# Shaping a minibinder for a DUF4364 protein

The target is a DUF4364 domain-containing protein from Eubacteriaceae, possibly just one domain of it: MYFDSENILENKLIILYALDQFKVPVNKEQISQIVLENVQISYFDIQFLINSLLDDEFLYKMNDSDIDYFSISEKGRETLSLFSDRIPLFIKEILDIFIRQNKDKVLRQVKNLATYKLTGDGEFDVSLRLMENDVSLISISLNVPSKTQAKYICSNWESKGQNIYTDIIDSLIKE

The starting design is a 65-residue minibinder: KELTADEEMRLAGLLAKEFKKFLKKNGFKWSSDNNASYYLDKFTEEQREELEEVFKKAYEKYLEQ

Predicted structure:
Amino acid sequence: MYFDSENILENKLIILYALDQFKVPVNKEQISQIVLENVQISYFDIQFLINSLLDDEFLYKMNDSDIDYFSISEKGRETLSLFSDRIPLFIKEILDIFIRQNKDKVLRQVKNLATYKLTGDGEFDVSLRLMENDVSLISISLNVPSKTQAKYICSNWESKGQNIYTDIIDSLIKE
Amino acid sequence: KELTADEEMRLAGLLAKEFKKFLKKNGFKWSSDNNASYYLDKFTEEQREELEEVFKKAYEKYLEQ
């Protein structure tokens, strides 16, 4: 059984249901994770639907530490309560199981941060950080001779940072 | 005539607001833990007929916008 863009109303209700069951505010990436793991909707469609729900006040937004978090509004809960039977039962069951088993995993936030700046010597200082739940797991400072190298390192950090961290830790604690 | 998905969702929100008002008017306590069927099963036939008229009027008013 498929869900596609023709089921826009149903997908809006599914997003509301997921947020109602999750109980705590989440950012857009966390909403996307909850929905994409369980429902065949494109990432682009999810972002569009979240914005639509926010614009019509079925969701509300709050900001904490420069990150936007979303929760179902009272209007959203009222609407979901009246129309939740429009959501297929198996979708609700799959979401309930996923949320119960994975809530802590979804709430864990990992960020790969990378910046560079020009130094007085004409070279570049590269700063790399891996954050988990606002805790810095590792910070790396590098001096590199060119902007091209600095950009390349920063770009690779976004995709490779977690693996690099693991390799460093394994090397340091392995006997 | 034919509503867009956004218009259908906005209408759904309006109907939910009217349903909550109807519950309070008729002595029911609304809770997000209960779906509509929980309340509808407890309505008298007169209450169901009145609710249908409430929804019809809300729909007609929405279309006038």

The site is largely helical. The target's Leu9, Leu13, Phe58, Leu82 and Phe83 offer hydrophobic surface, accompanied by charged Lys12, Asp56, Glu74 and Glu78. The binder meets it with its first helix, the following loop and the start of its second helix.

Every structure and outcome here comes from computation, and no affinity has been measured. Each round mutates the best design so far, called the template.

## 1. Lys17Arg

The binder's Lys17, on the first helix, only grazes the target's Glu78. What does arginine do here?

Prediction: Computed binding holds steady, and the template stays. Arg17 keeps the positive charge and makes the same marginal contact.

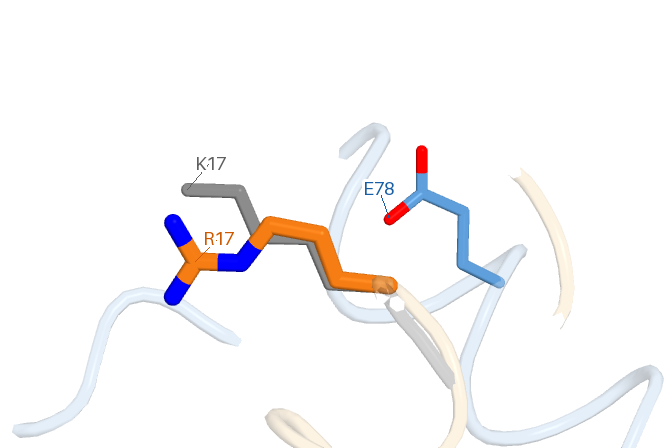
Lys17Arg beside the target's Glu78, with the old side chain gray, the new one orange and target residues blue. Only one of the repeated predictions is pictured each time, with dashes for its possible hydrogen bonds; the discussion ignores those that don't recur across predictions.

## 2. Phe19Leu/Trp30Arg

On the binder, Phe19 in the first helix rests against the target's Leu82, and Trp30 in the loop against Glu74 and Glu78. What follows from exchanging both rings?

Prediction: Predicted affinity falls sharply, and no reliable pose emerges. Arginine could complement the glutamates, but the lost aromatic packing may matter more. Neither mutation can be singled out.

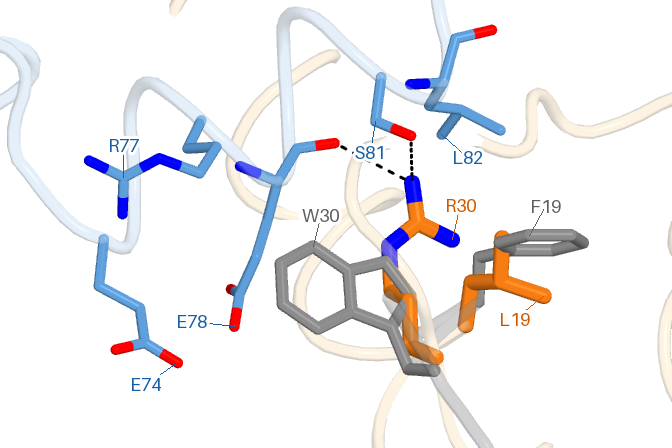
Phe19Leu/Trp30Arg with the target's Glu74, Arg77, Glu78, Ser81 and Leu82.

## 3. Asp6Glu

Early in the first helix, the binder's Asp6 forms a salt bridge with the target's Lys12 and a hydrogen bond with Ser52. Does an extra methylene matter?

Prediction: The ranking hardly moves, so Asp6 stays. Glu6 loses both interactions and lies near the target's similarly charged Asp56, suggesting that those bonds contribute little overall.

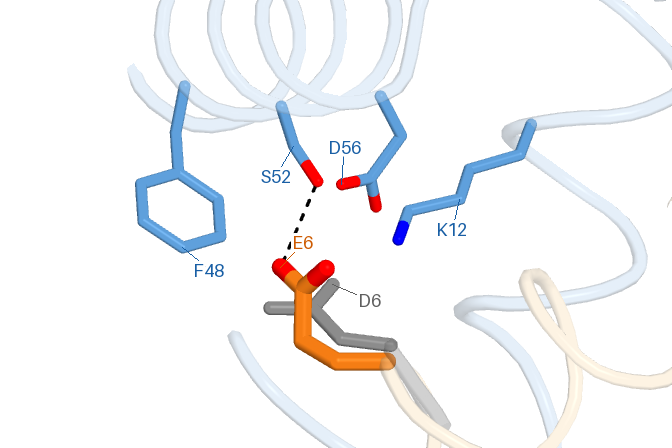
Asp6Glu with the target's Lys12, Phe48, Ser52 and Asp56.

## 4. Asp6His/Met9Ile

One turn beyond Asp6 and its polar contacts, the binder's Met9 nestles among the target's Leu9, Lys12, Leu13 and Phe58. How do histidine and isoleucine fare?

Prediction: The pair is predicted to impair binding severely, leaving the pose uncertain. Branched isoleucine may fit poorly where flexible methionine reaches in, although histidine also removes a negative charge beside the target's Lys12.

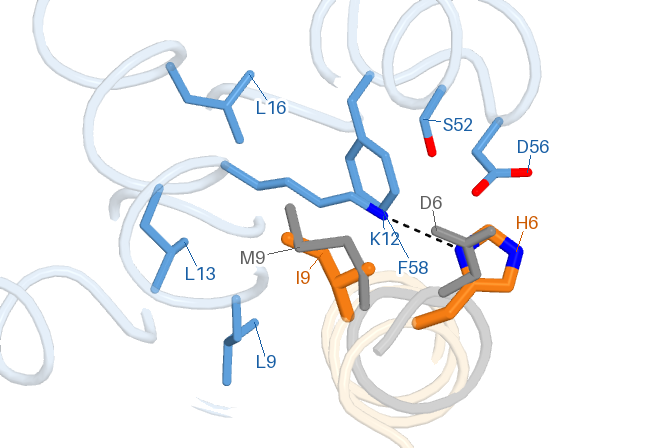
Asp6His/Met9Ile with the target's Leu9, Lys12, Leu13, Ser52, Asp56 and Phe58.

## 5. Ala36Thr

At the start of the binder's second helix, Ala36 touches the target's Leu82 and makes a backbone-to-backbone hydrogen bond with Ser81. What does threonine change?

Prediction: Predicted affinity is essentially unchanged, and alanine remains. Thr36 still contacts Leu82 and bonds to the Ser81 backbone, much as before.

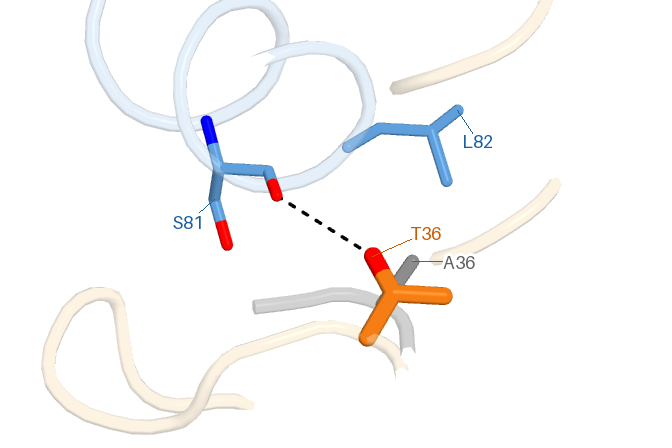
Ala36Thr with the target's Ser81 and Leu82.

## 6. Glu8Val/Leu15Val

In the binder's first helix, Glu8 brushes the target's Leu9, while Leu15 lies against Phe83. What happens with valine at both positions?

Prediction: Computed binding goes down. Val8 packs against Leu9 and Val15 still meets Phe83, but the binder's Trp30 loses the target's Glu74, and Ala36 loses its backbone bond to Ser81. Valine suits helices poorly, so the pair may subtly shift the binder.

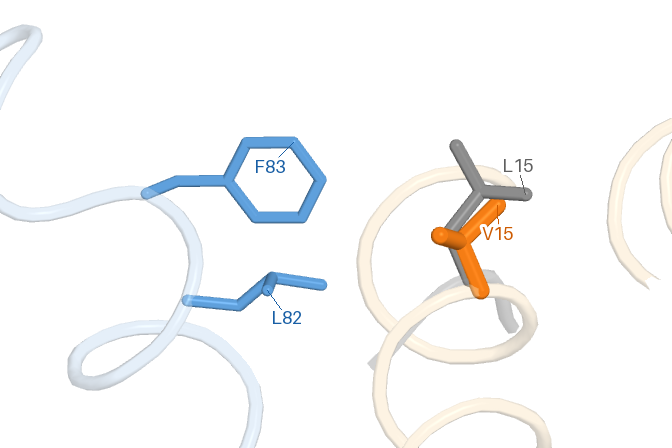
Leu15Val with the target's Leu82 and Phe83.

## 7. Ala5Phe/Met9Lys

The binder's Ala5 touches the target's Ile8, a turn away from Met9 and its mostly hydrophobic pocket. What comes of introducing a ring and a charge?

Prediction: The variant ranks far lower, with no dependable pose. Lysine would bury a positive charge near the target's Lys12, a plausible cost, though Phe5 could also crowd Ile8.

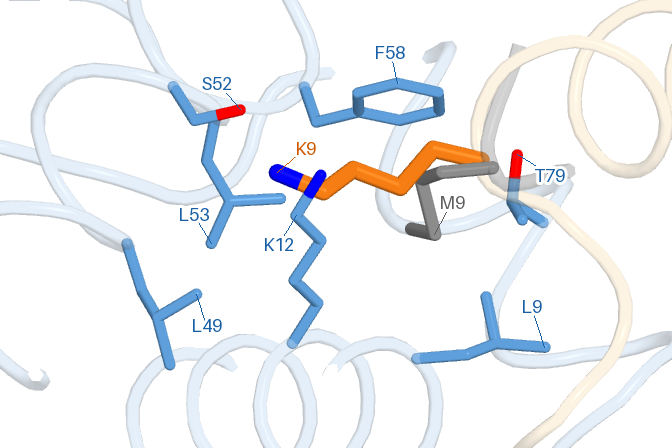
Met9Lys, overlaid on the template's pose, with the target's Leu9, Lys12, Leu53 and Phe58.

## 8. Met9Asn

Now the binder's Met9 changes alone. How does a neutral amide do among the target's Leu9, Lys12, Leu13 and Phe58?

Prediction: Predicted affinity decreases steeply, and the binder cannot be placed with confidence. Short, polar asparagine probably underfills the pocket and gives up water without finding new partners. This position matters by itself.

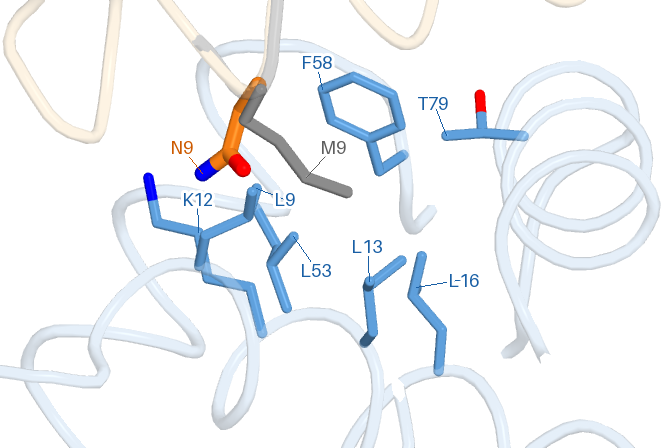
Met9Asn, overlaid on the template's pose, with the target's Leu9, Leu13, Leu16, Leu53 and Phe58.

## 9. Ala36Gly

The binder's Ala36 bonds to the target's Ser81 through its backbone and meets Leu82 with its methyl group. What if the methyl goes?

Prediction: Computed binding stays level, as does the choice of template. Gly36 keeps the backbone bond and loses the Leu82 contact, which therefore seems minor.

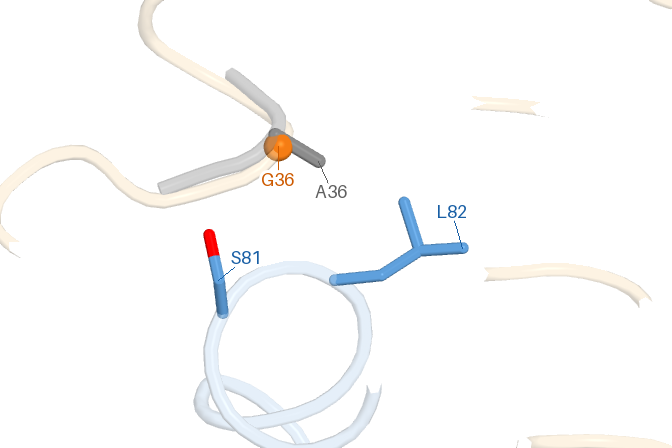
Ala36Gly with the target's Ser81 and Leu82.

## 10. Ala12Arg/Ala16Met

Midway along the binder's first helix, Ala12 contacts the target's Phe83, and Ala16 contacts Glu78, Thr79 and Leu82. What do longer side chains bring?

Prediction: Predicted affinity falls a long way, and no convincing pose is found. Arginine may push charge into a hydrophobic patch, methionine may crowd the target's helix, or both.

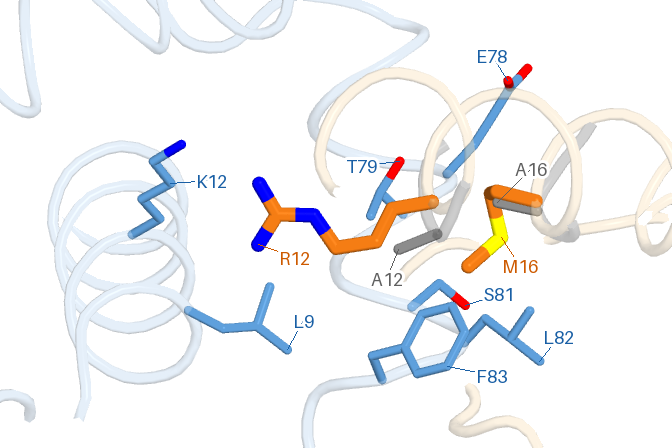
Ala12Arg/Ala16Met, overlaid on the template's pose, with the target's Leu9, Glu78, Thr79, Leu82 and Phe83.

## 11. Met9Phe

The binder's Met9 still lies against the target's Leu9, Lys12, Leu13 and Phe58. How does an aromatic ring compare?

Prediction: Predicted affinity increases, and this design becomes the template. Phe9 keeps those neighbors and also reaches the target's Leu16, Leu53 and Thr79. The ring apparently fills space that methionine leaves empty, without the polarity of asparagine or lysine.

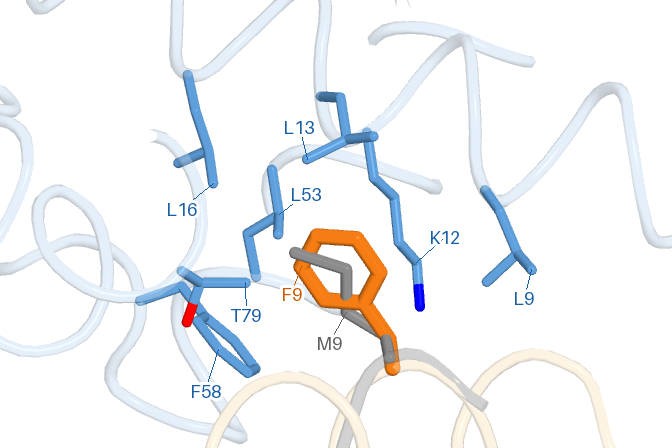
Met9Phe with the target's Leu9, Lys12, Leu13, Leu16, Leu53, Phe58 and Thr79.

## 12. Ala12Met/Asn35Glu

The binder's Ala12 touches the target's Phe83, while Asn35, in the loop, hydrogen-bonds to Asp85. What do methionine and glutamate do together?

Prediction: Computed binding goes up, and both mutations join the template. Met12 spans the target's Leu9, Leu13 and Phe83. Glu35 trades Asp85 for packing and a hydrogen bond with Ser84, plus a salt bridge with Lys92. Added hydrophobic burial and charge pairing are both plausible causes, and this round cannot separate them.

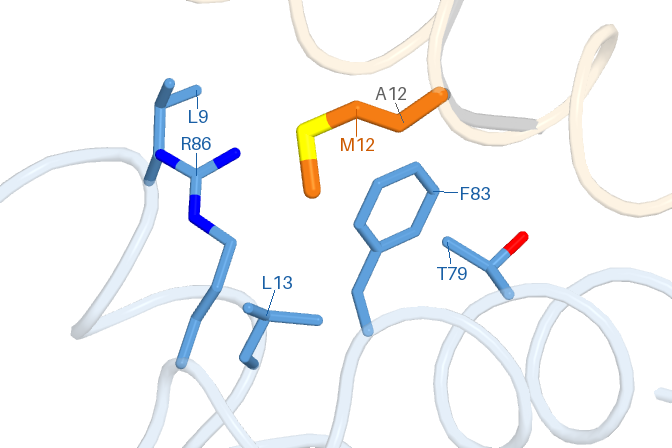
Ala12Met with the target's Leu9, Leu13, Thr79, Phe83 and Arg86.

## 13. Ala36Glu

Next to Glu35, the binder's Ala36 retains its contacts with the target's Ser81 and Leu82. What is the effect of another acid?

Prediction: The design ranks about the same, so Ala36 stays. Glu36 rests on Leu82 but lacks the backbone bond to Ser81, so even that bond appears dispensable.

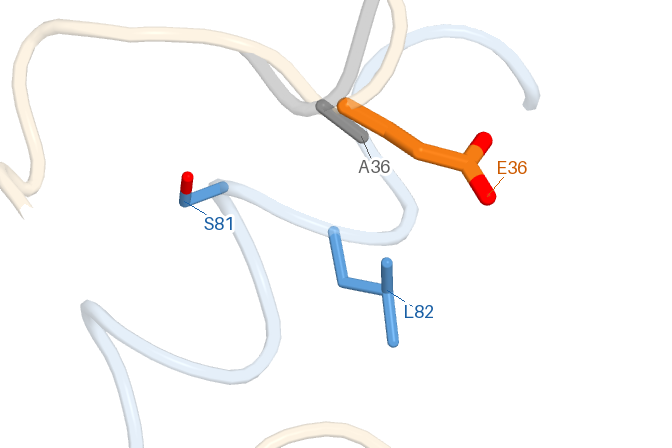
Ala36Glu with the target's Ser81 and Leu82.

## 14. Arg10His

From the first helix, the binder's Arg10 packs against the target's Asp56 and forms a salt bridge with it. How does histidine behave there?

Prediction: Predicted affinity decreases. His10 only skims the target's Phe58 and Lys75. Shorter and mostly uncharged, it gives up the salt bridge, the likely cost, even though the binder's Asp6 no longer sits close to the like charge of Asp56.

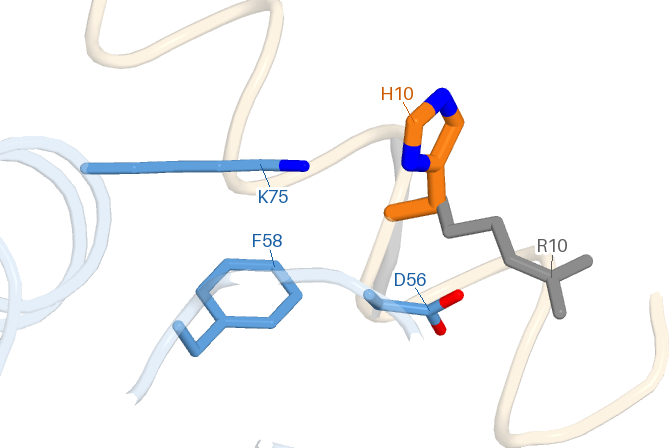
Arg10His with the target's Asp56, Phe58 and Lys75.

## 15. Lys56Ala

The binder's Lys56, on the third helix, has no lasting contact with the target. Does trimming it matter?

Prediction: Computed binding is much the same, and lysine is retained. Ala56 likewise stays clear of the target.

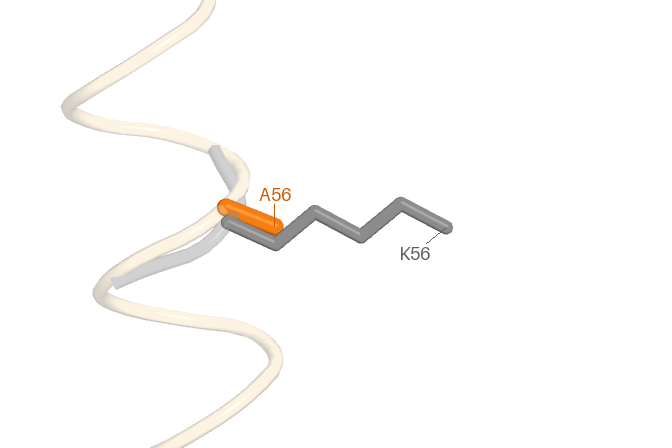
Lys56Ala, with no target residue near enough to draw.

## 16. Ala16Leu/Glu35Gln

The binder's Ala16 sits against the target's Glu78, Thr79 and Leu82, while Glu35 engages Ser84 and Lys92. What results from enlarging one and neutralizing the other?

Prediction: The pair is predicted to impair binding greatly, with no trustworthy pose. Glutamine cannot form the salt bridge, but earlier templates dock without it. Crowding by Leu16 is therefore the stronger suspect, echoing Met16 in round 10, though neither is tested alone.

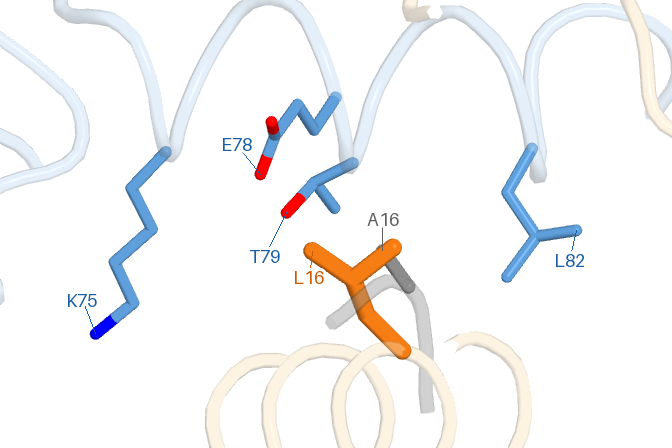
Ala16Leu with the target's Lys75, Glu78, Thr79 and Leu82.

## What this target wants

The best design comes from round 12 and carries Met9Phe/Ala12Met/Asn35Glu. It ranks far higher than the start and has a confidently predicted interface.

Its sequence is: KELTADEEFRLMGLLAKEFKKFLKKNGFKWSSDNEASYYLDKFTEEQREELEEVFKKAYEKYLEQ

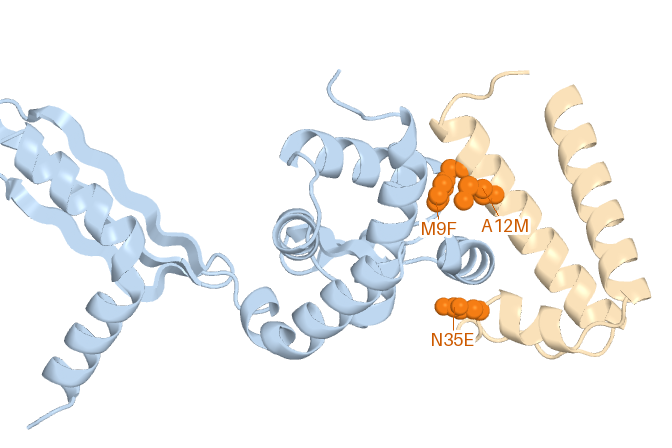
The final complex, target pale blue and binder pale orange, with side chains that differ from the start as orange spheres.

The predictions favor a hydrophobic face on the binder's first helix. Position 9 has the clearest preference: a large nonpolar side chain, with phenylalanine the best tried, in the pocket lined by the target's Leu9, Leu13, Leu16, Leu53 and Phe58. On the evidence of paired mutations only, they also favor methionine at 12, leucine at 15, small alanine at 16, and the rings of Phe19 and Trp30.

Around that core, they favor complementary charges: the binder's Arg10 against the target's Asp56, and possibly Glu35 against Lys92. The binder's Lys20 also pairs with the target's Glu74 and Glu78, but is never varied. Binder positions 17, 36 and 56 tolerate the substitutions tried, and position 6 accepts either acid.

The predictions argue against a short polar residue at binder position 9 or histidine at 10 and, less certainly, against positive charge at 9 or 12, bulk at 16, and valine at 8 and 15 together.